# A minibinder on the OB domain of a Candidatus Pelagibacterales protein

Trp26 is the target's most distinctive residue here: a broad aromatic side chain on a strand, offering a large greasy surface with some polar character. The target is an OB domain-containing protein from Candidatus Pelagibacterales, and the binder is an 82-residue minibinder. Everything below, structures and outcomes alike, is computed by a structural model and plausible, but not confirmed by measurement.

Target: MNKYRTHNCSELTIKNIGKQTILSGWVHKKRDHGNLLFIDLRDHYGITQCIIDNKNEHFSALEKIKLETVIRIEGEVVARTSETINKEHATGSIEVAIKNFNVLGSTKNFLYQCLAIKNIQKK

Starting binder: DNQYVEVEVIEEKLEEGPAALIRNEMYERIRSLIDEFMEIFFKKYGLEDSYEKISKNRWVIELSESLVEDFKRKLIEYLMSN

Computed backbone of the complex, before any changes:
């Protein structure tokens, strides 16, 4: 049994509409529109837009979550409206309506912690 | 004179679990972005032979002093934007 995801972030399509899914990844982008929060969840395979409205009990926690936090999302695959389709992503015809989430790990300044750039000597 | 610069991805050793699995995927994303950036940057200046990936996590570049600062800045911008 795959405890942290049922799908990766690139594989959901219109064929999955109406189905439940578990995704895990890091918060790549957040867009807060007051009553709606859009989260781009990314893993090695790709990106999936997830959405949560302010009627969901988890809305406030997700509103406060930092970029690059590793989270697990449970939700339902739904169609995007024609105006919101994103042709740049494989998953751009769908989004995931978040029902539940939990934090798997926090990352602070990940890029600066993992990247070293230094002058070296030839030979 | 040309300068030699090493770019390295330093992986943190974590206990097993879902967070560690996703952290490894974050490293893979960073490595892929560095590979892409090297191709883009060095092709732009006609310097395709001036960098080498020497291991999974290490690249070495050779650039004039005038280009090294531009390289470092643009690499960080690329990684932060993608």
């Amino acid at each position: 049994m795959n405890k942290y995801r049922t799908h990766n972030c690139s594989e959901l399509t219109i064929k999955n509409i109406g189905k439940q899914t578990i995704l895990s990844g890091w918060v790549h982008k957040k867009r807060d529109h007051g009553n709606l929060l859009f989260i781009d969840l990314r893993d090695h395979y790709g990106i999936t837009q997830c959405i949560i409205d302010n009627k969901n009990e988890h809305f406030s926690a997700l509103e406060k979550i930092k970029l690059e936090t590793v989270i697990r999302i449970e939700g339902e695959v739904v169609a995007r409206t024609s105006e919101t389709i994103n042709k740049e992503h494989a998953t751009g015809s769908i989004e995931v309506a978040i029902k539940n989430f939990n934090v798997l790990g926090s990352t602070k300044n990940f890029l600066y912690q993992c990247l070293a750039i230094k002058n070296i000597q030839k030979k | 004179d040309n300068q030699y610069v090493e770019v390295e991805v330093i992986e943190e050793k974590l206990e097993e679990g879902p967070a560690a699995l996703i952290r490894n995927e974050m490293y893979e994303r960073i490595r892929s972005l560095i590979d892409e950036f090297m191709e883009i940057f060095f092709k732009k200046y006609g310097l395709e032979d001036s960098y080498e990936k020497i291991s999974k996590n290490r690249w070495v570049i050779e650039l004039s002093e005038s280009l090294v600062e531009d390289f470092k800045r643009k690499l960080i911008e690329y990684l932060m934007s993608n």

In the starting model, the binder's first strand pairs with the target's 114–120 segment through backbone hydrogen bonds. Its first helix crosses Trp26, Val70 and Phe110, and its second helix reaches Leu111 and Ile117. Each trial below is compared with the parent sequence, meaning the best design so far.

## The first strand, the first helix and the C-terminal end

Trial 1 combines Glu8 to Arg with Glu25 to Tyr. On the binder's first strand, Glu8 pairs backbone to backbone with target Ala116. On the first helix, Glu25 forms a salt bridge with target Arg5, and its side chain hydrogen-bonds the backbone of His44, though Asp43 is a like charge nearby. Binding is predicted to deteriorate versus the parent sequence, which stays unchanged. The model gives no reliable placement for the new side chains, so the cause stays open and neither change can be singled out.

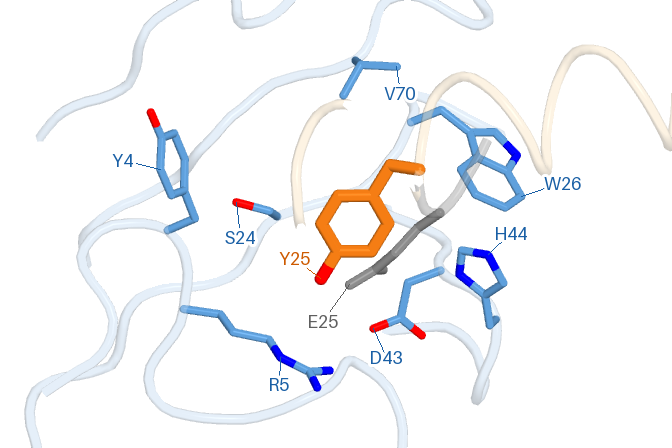
Close-up of Glu25 to Tyr near target residues Arg5, Trp26, Asp43 and His44, with the old side chain gray, the new one orange and the target blue. Throughout, dashed lines are the polar contacts of just the one model drawn; the text goes by what most predictions agree on, which may be fewer bonds.

Trial 2 pairs Glu8 to Arg with Arg23 to Asn. Arg23, on the first helix, hydrogen-bonds target Thr107 and lies against Phe110. Applied to the parent sequence, the pair is predicted to disfavor binding, and it is not carried forward. The interface is not modelled with confidence. A likely factor is that Asn is shorter than Arg and less able to span the same distance to Thr107.

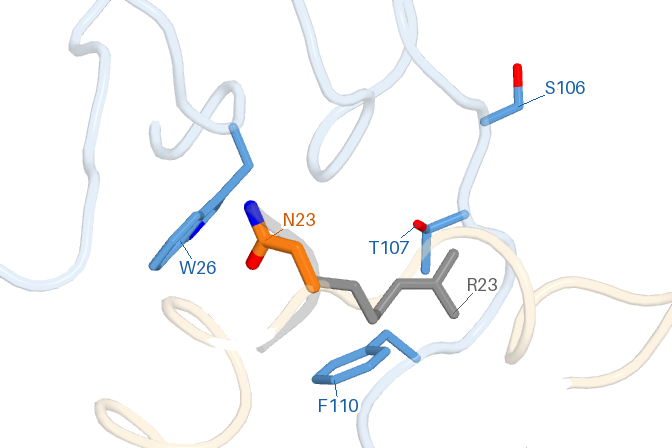
Close-up of Arg23 to Asn near target residues Thr107 and Phe110, with the variant laid onto the earlier design's pose.

Trial 3 joins Glu8 to Arg with Asn82 to Tyr. Asn82 is the binder's last residue, in a loop, with only marginal contact to target His28 and Arg42. The changed binder is predicted to outperform the parent sequence by a wide margin, and it becomes the new parent. Arg8 keeps the backbone pairing with Ala116. Tyr82 now packs against Trp26, Glu68 and Phe110, hydrogen-bonds Glu68, and bonds His28 through its own backbone. Nearby, Ser81 gains a backbone hydrogen bond to Arg42, while Leu75 meets Ile117 and Leu79 meets Leu115. An aromatic ring with a hydroxyl plausibly suits this mixed greasy and acidic patch, although the two changes are not tested apart.

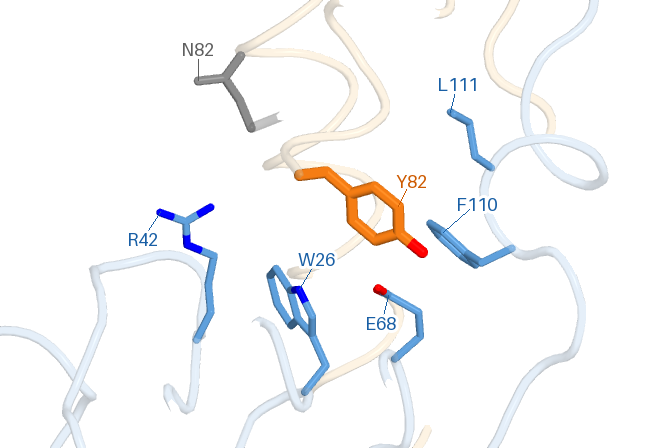
Close-up of Asn82 to Tyr near target residues Trp26, Arg42, Glu68 and Phe110.

## The greasy face of the first helix

Trial 4 makes Ile10 to Val and Ile22 to Thr. Ile10 pairs through its backbone with target Cys114 and packs on Ala116. Ile22, on the first helix, rests against Tyr4, Ser24, Gly25 and Val70. With both changes, the complex is predicted to be much less stable, so the parent sequence stands. No dependable new contacts can be read from the model. Thr is more polar than Ile, which probably suits the surface around Val70 less well.

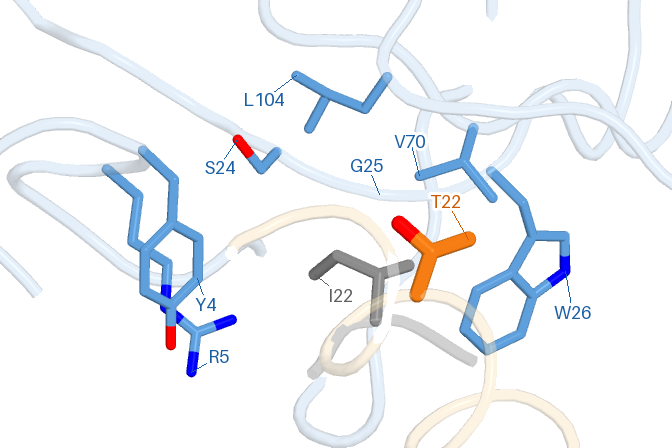
Close-up of Ile22 to Thr near target residues Tyr4, Ser24, Gly25 and Val70, with the variant laid onto the earlier design's pose.

Trial 5 brings together Arg23 to Asn and Glu25 to Tyr. The old residues are the Thr107 hydrogen bond and Phe110 packing of Arg23, and the Arg5 salt bridge and His44 contacts of Glu25. Adding both should make binding much weaker, and the parent sequence is retained. Asn23 still touches Phe110 but no longer bonds Thr107. Tyr25 packs on Trp26 and hydrogen-bonds Glu68, Arg29 gains a salt bridge with Glu68, and Ile30 reaches Phe110. Pro18 and Ala19 lose Leu104, and Leu21 loses Tyr4. The missing Thr107 bond may contribute, but it hardly accounts for so large a drop.

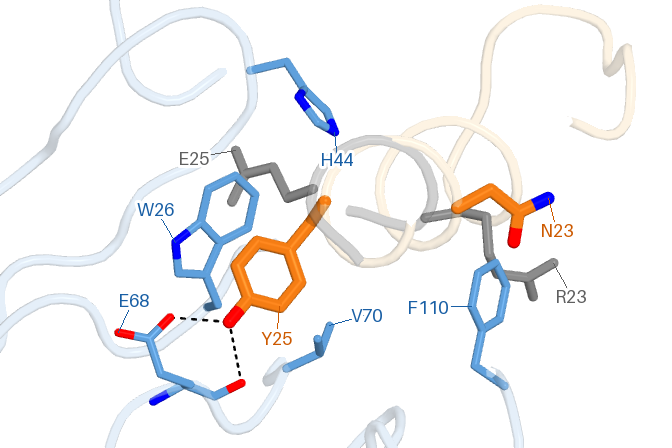
Close-up of Glu25 to Tyr and Arg23 to Asn near target residues Trp26, His44, Glu68 and Phe110, with the old binder laid onto the new pose.

Trial 6 tests Arg8 to Ile with Met26 to Glu. Arg8 contributes its backbone pairing with Ala116, while Met26, on the first helix, lies against target Trp26 and Phe110. Binding is predicted to deteriorate sharply versus the parent sequence, which is kept. The new side chains have no trustworthy position. A negative charge is probably a poor match for two large aromatic residues.

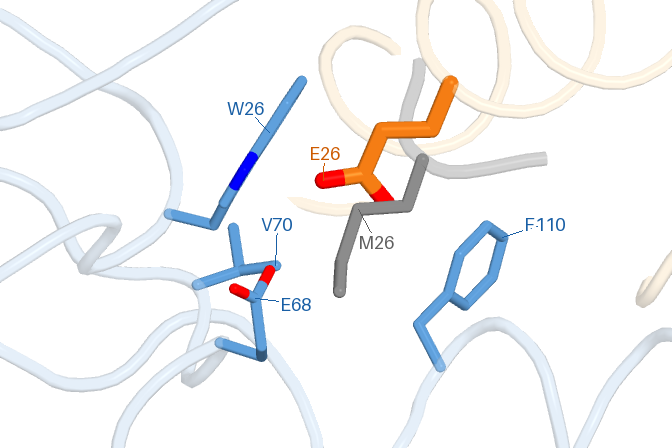
Close-up of Met26 to Glu near target residues Trp26, Glu68, Val70 and Phe110.

Trial 7 couples Glu25 to Tyr with Tyr27 to Leu. Glu25 holds Arg5 and His44 as before, and Tyr27, two positions along the helix, packs on target Phe110 and Cys114. Applied to the parent sequence, the pair is predicted to favor binding, and both changes are carried forward. The binder settles into a shifted pose. Tyr25 packs on Trp26 and Glu68 and hydrogen-bonds Glu68, while Leu27 has no lasting target contact. Lys13 gains a backbone hydrogen bond to Gln113 and packs there and on Cys114. In exchange, Pro18 loses Tyr4, Ala19 loses Leu104 and Ile22 loses Ser24. Tyr25 appears well matched to its neighbors, but it makes similar contacts in trial 5, so the benefit belongs to the combination.

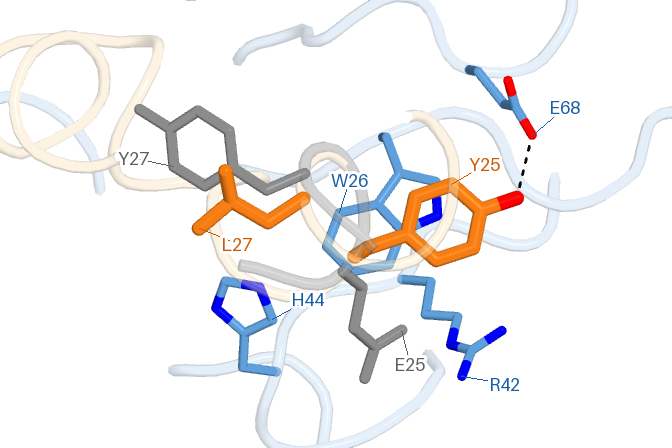
Close-up of Glu25 to Tyr and Tyr27 to Leu near target residues Trp26, Arg42, His44 and Glu68, with the old binder laid onto the new pose.

## The strand pairing and the helix start

Trial 8 makes Tyr4 to Arg and Met80 to Gln. Tyr4, on the first strand, pairs through its backbone with target Ile120 and packs on Ile120 and Lys122. Met80, on the second helix, covers Lys108, Leu111 and Tyr112. The changed binder is predicted to underperform the parent sequence badly, and neither change is kept. Its contacts cannot be assigned with confidence. Arg places a positive charge near Lys122, a likely source of repulsion.

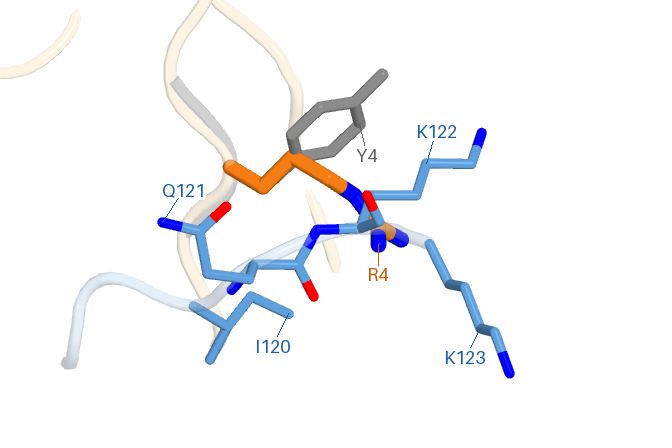
Close-up of Tyr4 to Arg near target residues Ile120 and Lys122, with the variant laid onto the earlier design's pose.

Trial 9 sets Arg8 to Ile beside Pro18 to Leu. Arg8 pairs with Ala116 through its backbone, and Pro18, at the start of the first helix, packs on target Leu104. With these changes, the complex is predicted to be far less stable, leaving the parent sequence in place. Ile8 keeps the backbone pairing and adds Lys118, and Leu18 moves to Tyr4. The pose shifts: Ile10 gains packing on Cys114, Ala19 on Leu104 and Ile22 on Gly25, but Lys13 loses Gln113 and Cys114. That loss may matter, though these contacts don't settle the cause.

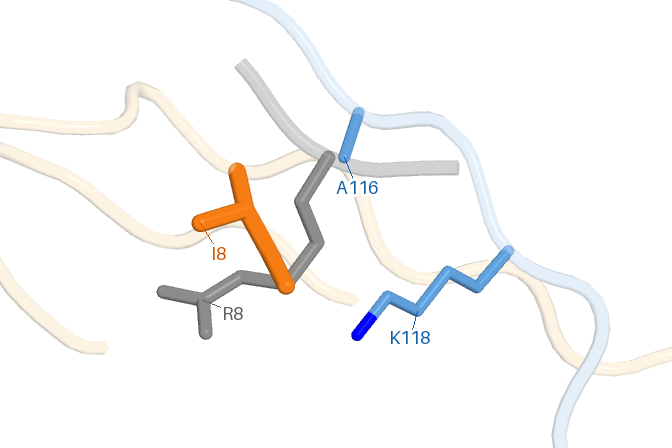
Close-up of Arg8 to Ile near target residues Ala116 and Lys118.

Trial 10 combines Val9 to Ile with Leu21 to Lys. Val9 only grazes target Cys114, whereas Leu21, on the first helix, packs on Met1, Tyr4, Ser24 and Val70. Adding both should make binding much weaker, so the parent sequence remains. The model does not settle on an interface. Lys carries a charge into a largely greasy site, which is the likelier problem.

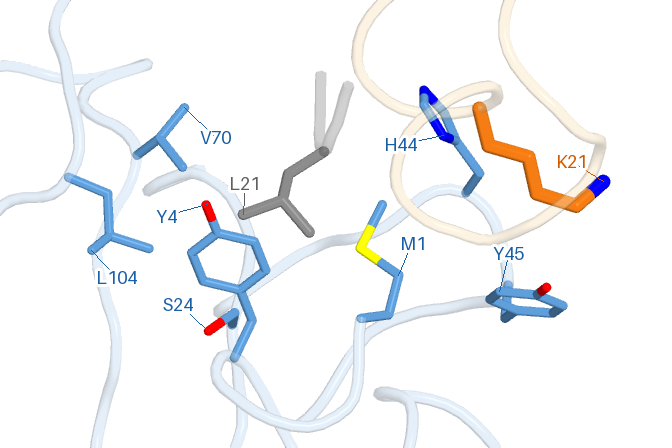
Close-up of Leu21 to Lys near target residues Met1, Tyr4, Ser24 and Val70, with the variant laid onto the earlier design's pose.

## The second helix and the surrounding core

Trial 11 tries Ala20 to Tyr and Lys72 to Gln. Ala20 lies at the fringe of Met1 and His44. Lys72, on the second helix, packs on target Ile117 and hydrogen-bonds Asn119. Binding is predicted to deteriorate versus the parent sequence, which is unchanged. Tyr20 finds only a glancing contact with His44. Gln72 keeps Ile117 but not Asn119, perhaps because it is shorter. Ile30 gains Cys114, and Leu79 trades Leu111 for Leu115.

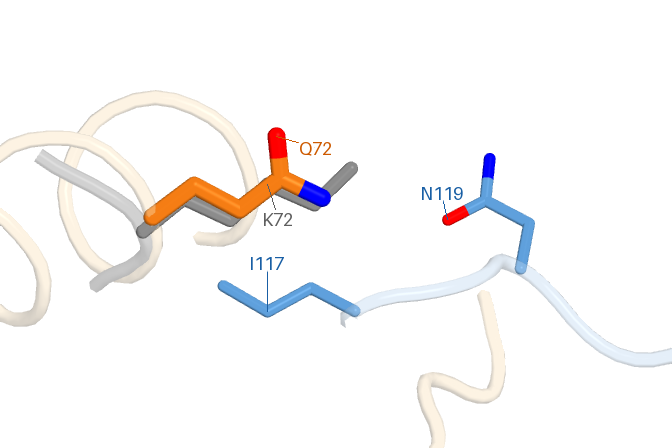
Close-up of Lys72 to Gln near target residues Ile117 and Asn119.

Trial 12 unites Arg8 to Met and Ile22 to Arg. Arg8 supplies the backbone pairing with Ala116, and Ile22 now packs on Trp26, Val70 and Phe110. Applied to the parent sequence, the pair is predicted to disfavor binding strongly, and it is dropped. Met8 keeps the pairing and packs on Ala116. Arg22 turns to Tyr4 and Leu104, its side chain bonding the backbone of Leu104. In the shifted pose, Ile10 gains Cys114 and Pro18 gains Tyr4, including a backbone hydrogen bond, but Lys13 loses Gln113 and Cys114. A charged residue probably cannot replace Ile in that greasy setting.

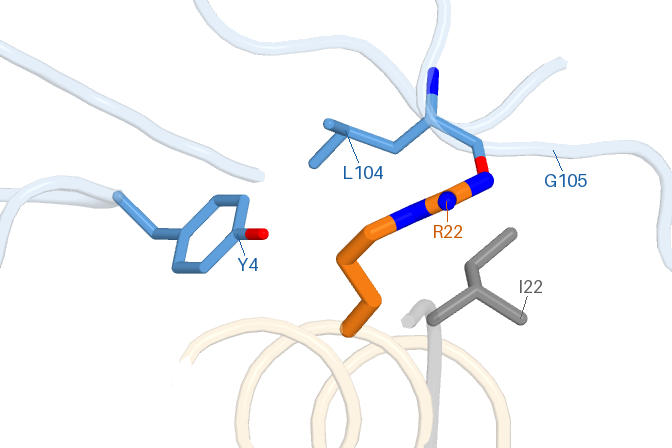
Close-up of Ile22 to Arg near target residues Tyr4 and Leu104, with the old binder laid onto the new pose.

Trial 13 shortens two side chains, Leu14 to Ala and Ile34 to Val. Leu14, in the loop before the first helix, packs on target Phe110 and Cys114, while Ile34 just brushes Leu115. The changed binder is predicted to fall far short of the parent sequence, which stands. No new contact is defined clearly enough to describe. Ala probably leaves part of the surface at Phe110 uncovered.

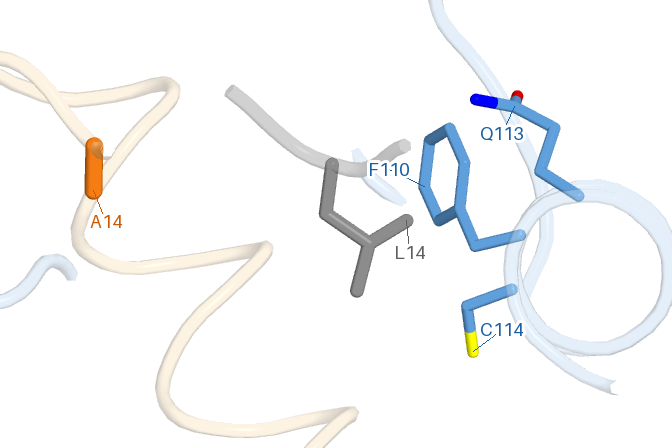
Close-up of Leu14 to Ala near target residues Phe110, Gln113 and Cys114, with the variant laid onto the earlier design's pose.

Trial 14 makes Tyr4 to Ile and Tyr25 to Phe. Tyr4 pairs with Ile120 and packs on Ile120 and Lys122, and Tyr25 packs on Trp26 and Glu68 while hydrogen-bonding Glu68. With both changes, the complex is predicted to be much less stable, and the parent sequence is retained. The new arrangement is too uncertain to interpret closely. Phe lacks the hydroxyl needed to bond Glu68, which may be part of the cost.

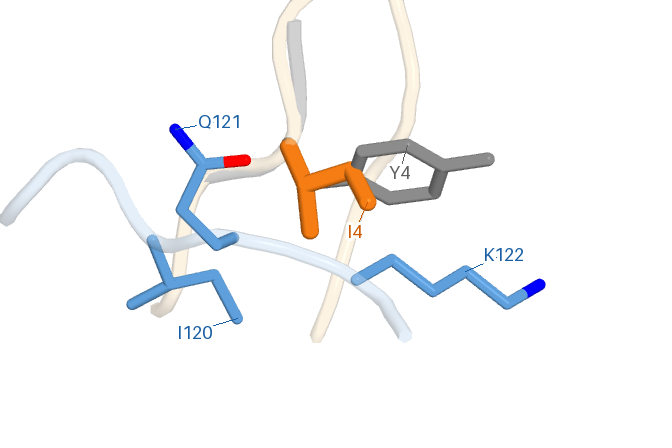
Close-up of Tyr4 to Ile near target residues Ile120 and Lys122, with the variant laid onto the earlier design's pose.

Trial 15 joins Asn24 to Ser with Leu79 to Ile. Asn24, on the first helix, packs on target His44 and bonds it through its backbone. Leu79, on the second helix, packs on Leu111. Adding both should make binding much weaker, so neither is adopted. Ser24 still hydrogen-bonds His44 but no longer packs on it, and Ile79 touches both Leu111 and Leu115. Leu21 loses Val70, and Tyr25 loses its packing on Glu68. These modest differences don't explain so large a drop.

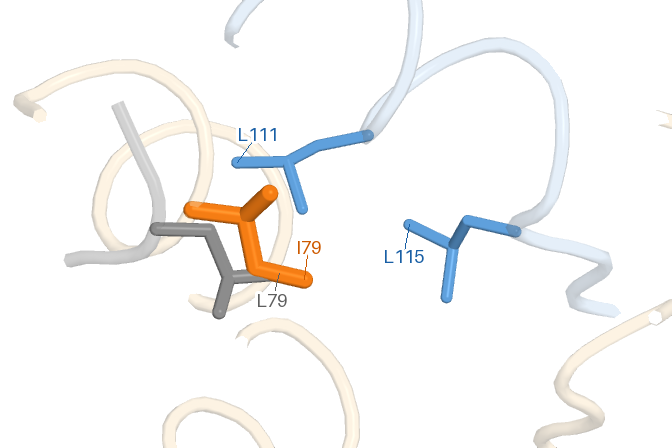
Close-up of Leu79 to Ile near target residues Leu111 and Leu115.

## The acidic patch and its neighbors

Trial 16 pairs Met26 to Ile with Arg29 to Met. Met26 packs on target Thr107, Phe110 and Leu111, and Arg29, one helical turn on, forms a salt bridge with Glu68. Binding is predicted to deteriorate greatly versus the parent sequence, which is kept. Ile26 retains all three contacts. Met29 turns to Thr107 and Leu111, leaving Glu68 without its charged partner, a plausible main cost. Pro18 gains Phe110, Ile30 gains Cys114 and Ile76 gains Tyr112, while Leu21 loses Val70 and Leu79 loses Leu111.

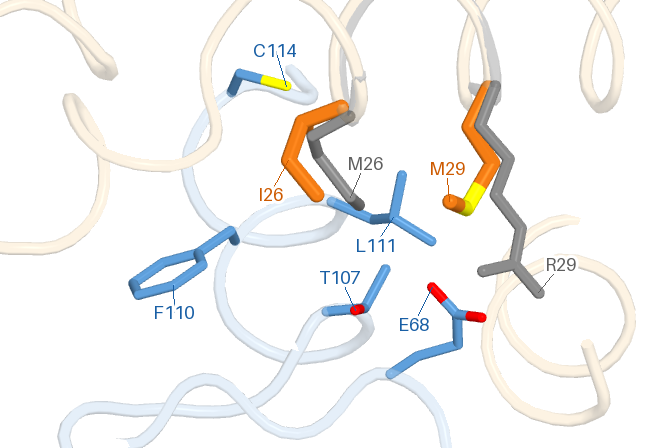
Close-up of Met26 to Ile and Arg29 to Met near target residues Glu68, Thr107, Phe110 and Leu111.

Trial 17 combines Arg29 to Val with Met80 to Phe. Arg29 holds Glu68 through its salt bridge, and Met80 packs on Lys108, Leu111 and Tyr112. Applied to the parent sequence, the pair is predicted to disfavor binding strongly, and the parent sequence stands. The model offers no firm view of the new contacts. Val has no charge to offer Glu68, a likely contributor.

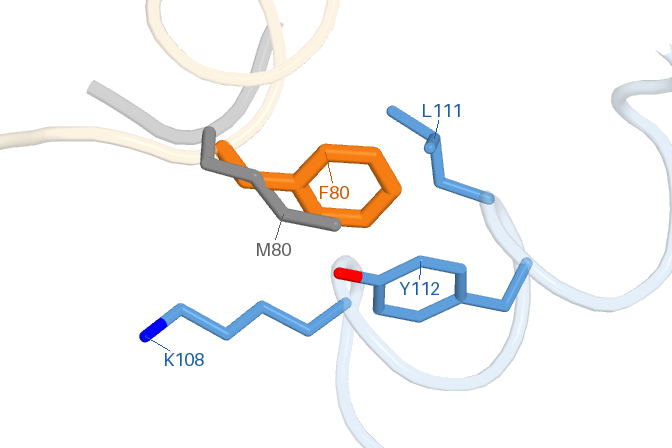
Close-up of Met80 to Phe near target residues Lys108, Leu111 and Tyr112, with the variant laid onto the earlier design's pose.

## The final interface and what this target wants

The overall best is the design from trial 7, predicted to bind far better than the start. It carries Glu8 to Arg, Glu25 to Tyr, Tyr27 to Leu and Asn82 to Tyr.

Final binder: DNQYVEVRVIEEKLEEGPAALIRNYMLERIRSLIDEFMEIFFKKYGLEDSYEKISKNRWVIELSESLVEDFKRKLIEYLMSY

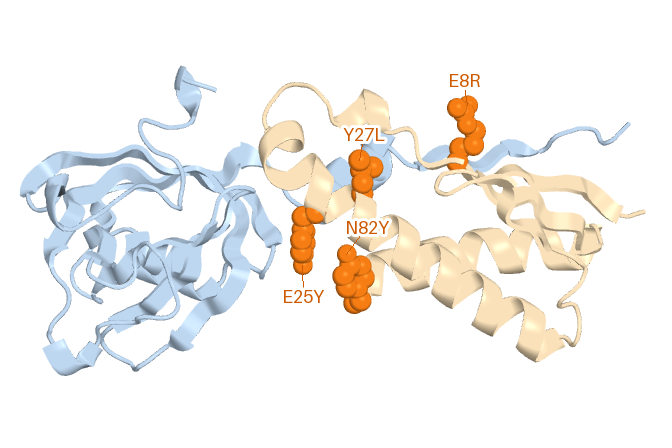
The whole final complex, with the target pale blue, the binder pale orange and the side chains that differ from the start shown as orange spheres.

The predictions favor a binder that pairs its first strand with the target's 114–120 segment and lays a mostly greasy helix over Trp26, Val70 and Phe110. Along that helix, Leu21, Ile22 and Met26 carry much of the contact. Every polar or charged replacement tried there accompanies a worse prediction, always alongside a second change. Leu14 appears to need its bulk beside Phe110.

Glu68 calls for a different chemistry: a positive charge at position 29 and, apparently, a tyrosine at 25. Tyr25 fares well only together with Leu27, so the pair is best treated as a unit. Tyr82 arrives with a large predicted gain and contacts Glu68 at first, but it is absent from the final modelled contacts, so its lasting role is unclear.

At the edges, the predictions favor keeping Tyr4 by Ile120 and Lys122, Arg23 by Thr107, Lys72 by Asn119, and Met80 over Leu111 and Tyr112. At position 8, the backbone pairing survives Arg, Ile and Met alike, so the side chain's own contribution remains unresolved.

What to avoid is charge on the greasy helix face, loss of the positive partner for Glu68, and trimming side chains that fill the surface near Phe110. Because every trial makes two changes at once, these are leanings, and single changes would be the natural way to separate them.